# Tuning a nanobody against the DNMT3L ADD domain

The starting design is a nanobody set against the ADD domain of rat DNA (cytosine-5)-methyltransferase 3-like (DNMT3L). Its CDR3 loop runs along a target strand, with CDR1 and CDR2 reaching neighboring loops. All structures and binding effects here are computed, and none has been tested experimentally.

Target sequence: EVNVNQRNIEDICLCCGSLQVYAQHPLFEGGICAPCKDKFLETLFLYDEDGHQSYCTICCSGHTLFICESPDCTRCYCFECVDILVGPGTSERINAMACWVCFLCLPFSRSGLLQRRKKWRHQLKAFHDREGA

Starting nanobody: QWQLVESGGGLVQAGGSLRLSCTASGFIFSIRTMGWYRQTAGNEREWVAWINSGGRTRYADSVKGRFTISRDNAKNTVYLQMNSLKPEDTAVYYCAAIGRIIDRGNRFGYWGQGTPVTVSS

The predicted pose of the binder on its target:
């Protein structure tokens, strides 16, 4: 992937690394390309029988996922996204914790390269209303 | 080292009630979504209900209104209150807990041994 420290992260698809950015990712600073925007919208409300989302919150993909352990949070994150965007060894650190809460539930907004957008709930709703209709 | 132990199963007549219990050890119970499944011979396990760490519940359509899932975090125990039982509720009932790391084909990481329930006509 491209070295995001040498480029504006808003010019790179946060989901797949494409430089063909279509829009801003609604949850974290970074872009989202058109194919990943479609995937994001398709997976936004897909839940499994355990009440948690079926796909990674960041890349909208992944088969093996960490579950956020905050009450009433349904979000999941794949190993690749956390190791790439937060930093090498992050998945090992998460696996070793007694309790892990995700990057949207933490009291601080930055984890490595991930920067949570201000008012991300509002931004997500606006994104869905604009792109999904 | 983890363990889920179900109890409370048995033989009951149609229209009756049973309360199943499942006691957990070896993991942090209070942060885990807990579920109940059931299985008849020759069939796949069927989801019955779940309760998340925040206390929200969801039920399969076949049991909604008749079964209630609940939890007591102080006792590391999840319950399934089964009312208005029907012969089709006959099955082995399994307690399950979601793992921290999940696969889409294998979401619950902890399972009990099961407790049989027989509902006679």
């Amino acid at each position: 992937e491209v070295n995001v420290n040498q480029r504006n992260i808003e010019d790179i698809c946060l989901c797949c690394g494409s430089l063909q950015v279509y829009a801003q990712h609604p949850l974290f600073e970074g872009g989202i390309c058109a194919p990943c925007k479609d995937k994001f919208l398709e997976t936004l409300f897909l839940y499994d029988e355990d009440g948690h989302q079926s796909y990674c919150t960041i890349c909208c993909s992944g088969h093996t996922l960490f579950i956020c352990e905050s009450p009433d949070c349904t979000r999941c994150y794949c190993f690749e996204c956390v190791d790439i965007l937060v930093g090498p060894g992050t998945s090992e650190r998460i696996n070793a914790m007694a309790c892990w809460v995700c990057f949207l539930c933490l009291p601080f907004s930055r984890s490595g390269l991930l920067q949570r957008r201000k008012k991300w709930r509002h931004q997500l709703k606006a994104f869905h209303d604009r792109e999904g209709a | 080292q983890w363990q889920l132990v179900e109890s409370g199963g048995g033989l009951v007549q149609a229209g009756g009630s049973l309360r199943l219990s499942c006691t957990a050890s070896g993991f942090i119970f209070s942060i885990r979504t807990m579920g109940w499944y059931r299985q008849t011979a020759g069939n796949e396990r069927e989801w019955v209900a779940w309760i998340n760490s925040g206390g929200r519940t969801r039920y399969a359509d076949s049991v909604k209104g008749r079964f209630t899932i609940s939890r007591d975090n102080a006792k590391n125990t999840v319950y399934l209150q089964m009312n208005s039982l029907k012969p089709e509720d006959t099955a082995v009932y399994y307690c399950a807990a979601i793992g921290r790391i999940i696969d889409r084909g294998n979401r619950f990481g902890y399972w009990g041994q099961g407790t049989p329930v027989t509902v006679s006509s």

Numbering is sequential along each chain, not by antibody convention. Binder R100 and I102 pair backbones with target I67 and L65, while binder W50, R107 and F108 meet the target's acidic D48–D50 loop. This design is the initial running best.

## Round 1: R104G

Q: What happens when CDR3 position 104 loses its side chain?

A: R104G leaves predicted affinity about level and is not kept. Glycine gives up arginine's packing against target S54, Y55 and H63 and its hydrogen bond to G62, but retains the backbone bond with H63. The long side chain apparently adds little overall.

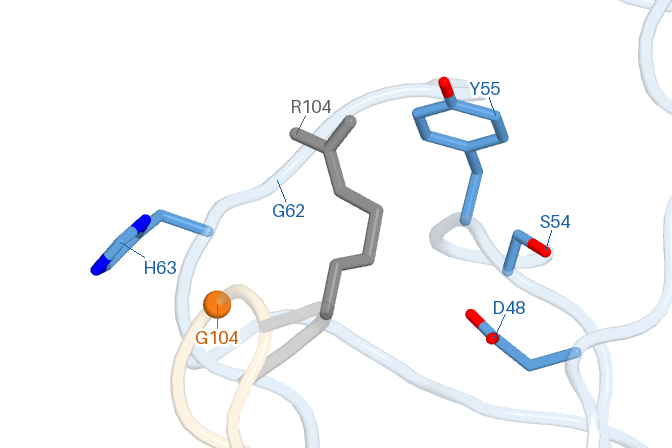
R104G near target D48, S54, Y55, G62 and H63, with the old side chain gray, the new one orange and target residues blue. The close-ups each come from a single predicted structure, whose polar contacts are dashed; a bond that most other predictions lack is treated as absent in the text.

## Round 2: W50N

Q: How does asparagine compare with tryptophan at CDR2 position 50?

A: By the model, W50N is about as likely to bind, so the starting design stays. Asparagine preserves the hydrogen bond to target E49's backbone but loses contact with D50 and G51. Binder R58 now rests against target G51, perhaps compensating.

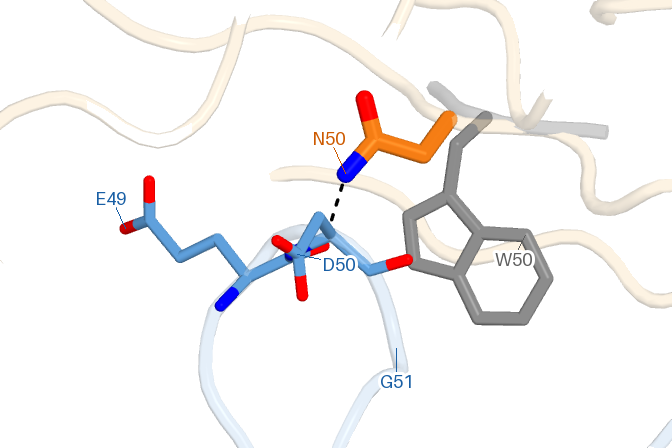
W50N beside target E49, D50 and G51.

## Round 3: R100W

Q: What does tryptophan do at CDR3 position 100?

A: Predicted affinity falls sharply, and R100W is dropped. Arginine forms a salt bridge with target E69 and hydrogen-bonds to the backbone of I94, N95, M97 and A98. The mutant cannot be placed reliably, so its contacts are unknown, but a rigid, neutral ring probably cannot reproduce that network.

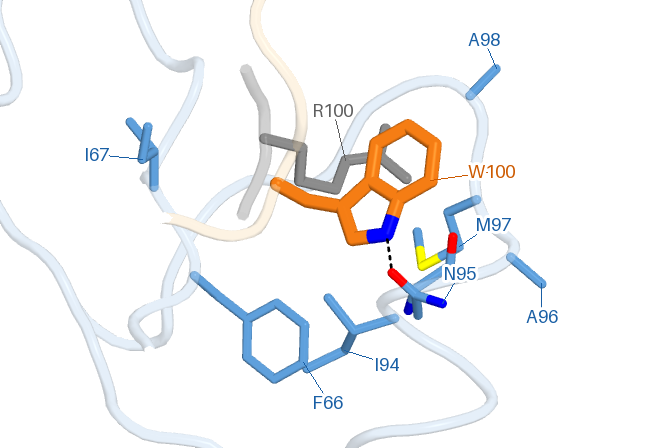
R100W among target F66, I67, I94, N95, A96, M97 and A98.

## Round 4: D103T and R104V

Q: What if two charged CDR3 neighbors become threonine and valine?

A: Predicted affinity rises, and the design with D103T and R104V becomes the running best. Aspartate touched target H63 and hydrogen-bonded to T64; threonine simply packs against T64. Valine sheds arginine's contacts and only grazes target H63. These beta-branched residues may favor an extended backbone beside the target strand, though neither can be credited alone.

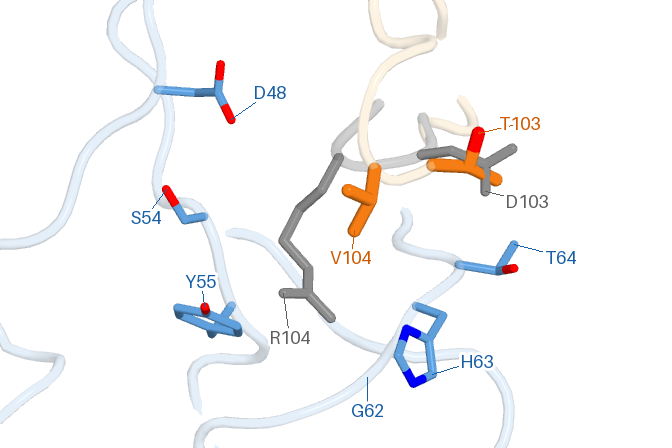
D103T and R104V with target D48, S54, Y55, G62, H63 and T64.

## Round 5: I98S

Q: How does a small polar residue fare at CDR3 position 98?

A: I98S makes binding less likely in the model and is set aside. Isoleucine lies against target D50, H52 and I67, whereas serine only brushes I67. Binder T33 also loses its hydrogen bond to target H52. Reduced packing plausibly contributes in this design.

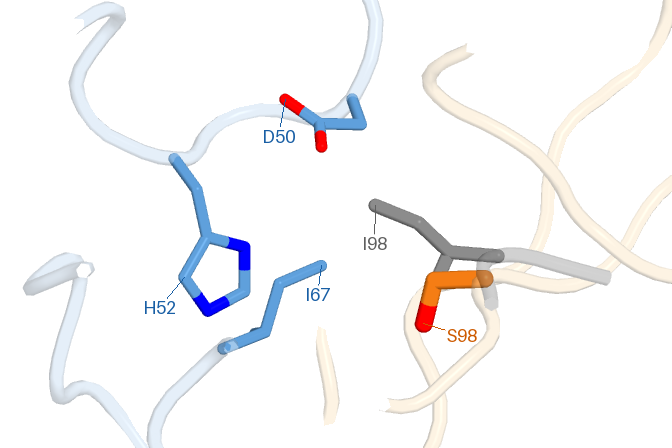
I98S near target D50, H52 and I67.

## Round 6: V104H

Q: What about histidine at CDR3 position 104?

A: V104H lowers predicted affinity, so valine stays. Where valine hardly reached target H63, histidine packs against S54 and Y55 and hydrogen-bonds to the backbone of S54 and G62. As with arginine, these extra contacts may not repay the cost of pulling polar groups out of water.

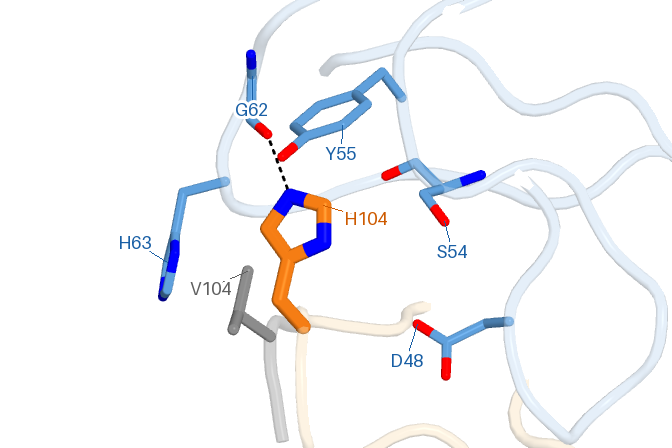
V104H alongside target D48, S54, Y55, G62 and H63.

## Round 7: I31F and W50H

Q: What comes of pairing I31F in CDR1 with W50H in CDR2?

A: The pair is less likely to bind, by the model, and neither mutation is kept. Phenylalanine retains isoleucine's contacts with target E69 and C99 and adds P71. Histidine holds on to target E49 and D50 but loses G51. Either the bulkier residue at 31 or the smaller ring at 50 could be responsible.

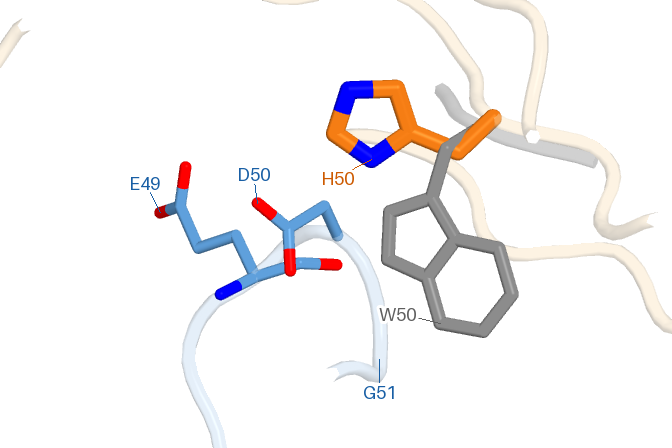
W50H with target E49, D50 and G51.

## Round 8: G99S

Q: What happens when CDR3 glycine 99 becomes serine?

A: With G99S, predicted affinity rises, giving a new running best. Both residues only skim target I67. Elsewhere, binder W47 gains packing against target E49, and binder R56 forms a salt bridge with target D72. Serine may act indirectly by restricting the loop's flexibility.

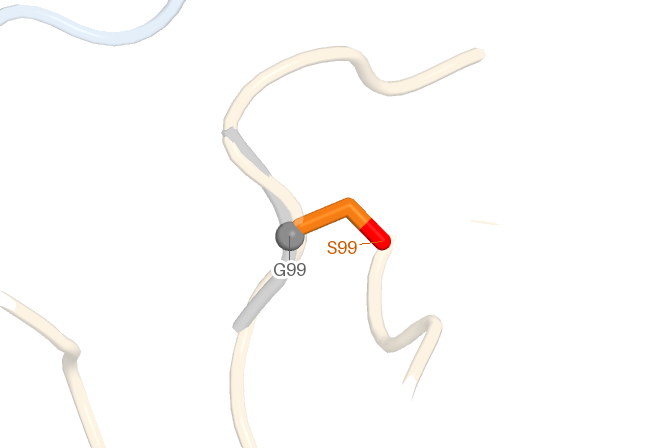
G99S, with no target residue close enough to draw.

## Round 9: I31V

Q: Does shortening CDR1 isoleucine 31 by one carbon matter?

A: Predicted affinity falls with I31V, so isoleucine remains. Valine still meets target E69 but no longer reaches C99, suggesting that the extra carbon is useful. The salt bridge from binder R56 to target D72 also disappears.

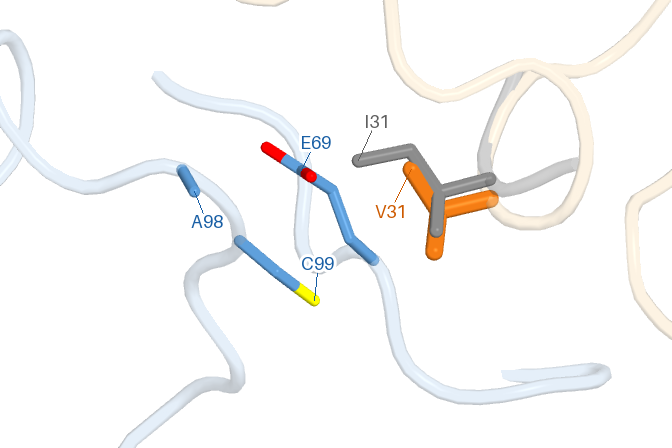
I31V beside target E69, A98 and C99.

## Round 10: I28L

Q: How does leucine compare with isoleucine at CDR1 position 28?

A: The model rates I28L less likely to bind, and it is dropped. Isoleucine sits against target A98, which leucine scarcely touches, and binder I101 loses contact with target N95. Since the two side chains are isomers, the difference probably lies in where they branch.

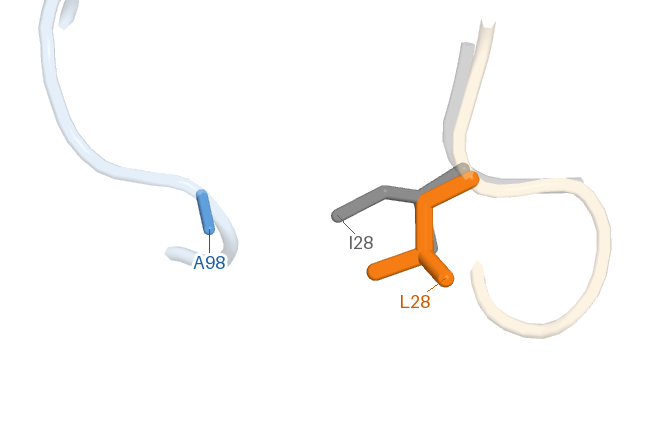
I28L next to target A98.

## Round 11: I28T and R56N

Q: What follows from combining I28T in CDR1 with R56N in CDR2?

A: Predicted affinity falls, leaving the running best unchanged. Threonine largely lets go of target A98. Asparagine replaces the salt bridge to target D72 with a hydrogen bond, while binder N52 loses its own bond there. Lost packing and lost charge pairing could both matter.

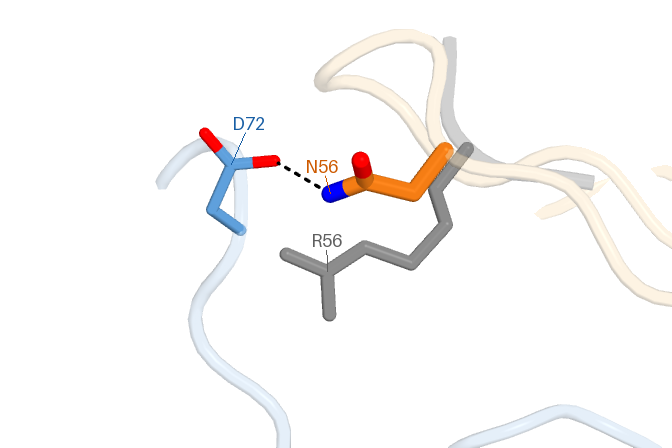
R56N next to target D72.

## Round 12: I98S

Q: How does I98S fare with serine now beside it at position 99?

A: Binding is again less likely by the model, so isoleucine stays. Its packing against target D50, H52 and I67 dwindles to a light touch on I67. Binder N52 and R56 also lose their polar links to target D72, so the cost may extend beyond CDR3.

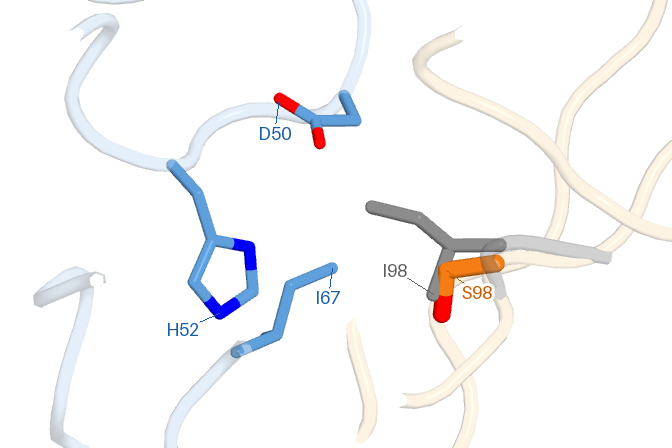
I98S with target D50, H52 and I67.

## Round 13: R58G

Q: What does replacing CDR2 arginine 58 with glycine do?

A: Predicted affinity rises sharply, and R58G joins the running best. Neither residue has a lasting contact with the target. Binder W50 gains packing against target E49, and binder R107 loses packing against target D50, but these small shifts do not explain so large a gain.

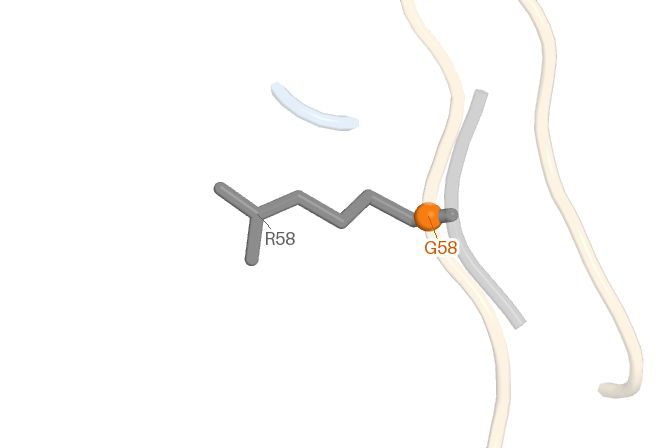
R58G, with no target residue near enough to draw.

## Round 14: I98S

Q: What does I98S do once R58G is present?

A: Predicted affinity holds roughly steady, and the mutation is not adopted. Serine again loses target D50 and H52 and just grazes I67, while binder R100 gains packing against target E69 and I94. The value of isoleucine seems to depend on the surrounding design, though the contacts do not clearly show why.

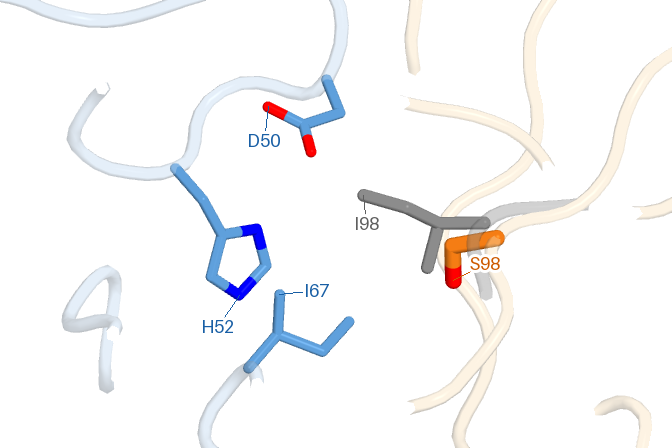
I98S beside target D50, H52 and I67.

## Round 15: I101Y

Q: How does tyrosine fare at CDR3 position 101?

A: By the model, I101Y is far less likely to bind, and it is discarded. Tyrosine keeps isoleucine's contacts with target F66, F79 and N95 and adds T64, but binder R100 loses its hydrogen bond to target N95's backbone. The larger, hydroxyl-bearing ring may crowd this mostly nonpolar patch and disturb its neighbor.

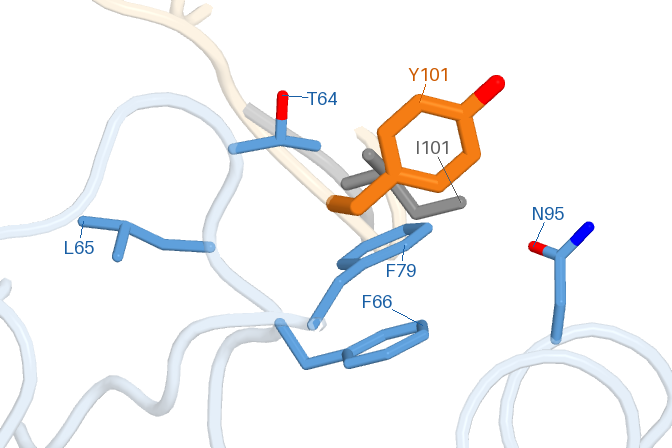
I101Y among target T64, L65, F66, F79 and N95.

## What this target wants

The best design overall carries R58G, G99S, D103T and R104V, and its predicted affinity is far above the starting design's.

Final nanobody: QWQLVESGGGLVQAGGSLRLSCTASGFIFSIRTMGWYRQTAGNEREWVAWINSGGRTGYADSVKGRFTISRDNAKNTVYLQMNSLKPEDTAVYYCAAISRIITVGNRFGYWGQGTPVTVSS

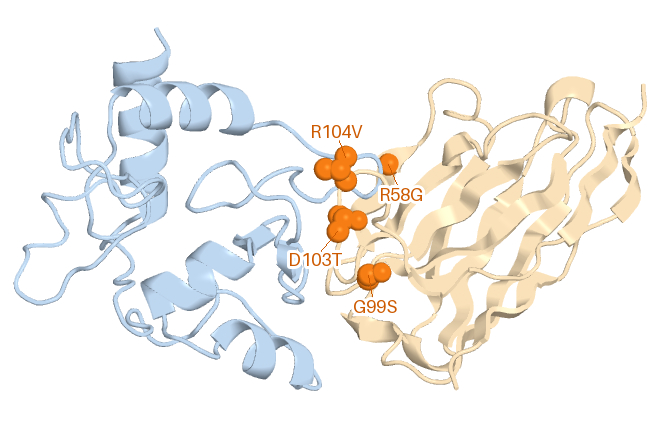
The final complex, with the target pale blue, the binder pale orange and side chains that differ from the start as orange spheres.

The predictions favor a CDR3 that pairs with the target's L65–I67 strand. Arginine at binder position 100 links target E69 to the backbone around I94–A98, and isoleucine at 101 fits against target F66 and F79. Binder I102 and R107, never varied, hold the strand and the acidic loop respectively.

Around that core, the model prefers isoleucine at binder positions 28 and 31, facing target A98 and C99, and at 98, although serine there is about equal in the final design. It also favors serine at 99, glycine at 58, and compact, neutral threonine and valine together at 103 and 104.

The predictions argue against large aromatics at binder positions 100 and 101, histidine at 104, and shortening or rebranching the CDR1 isoleucines. On this surface, a side chain's fit appears to count for more than how many residues it touches.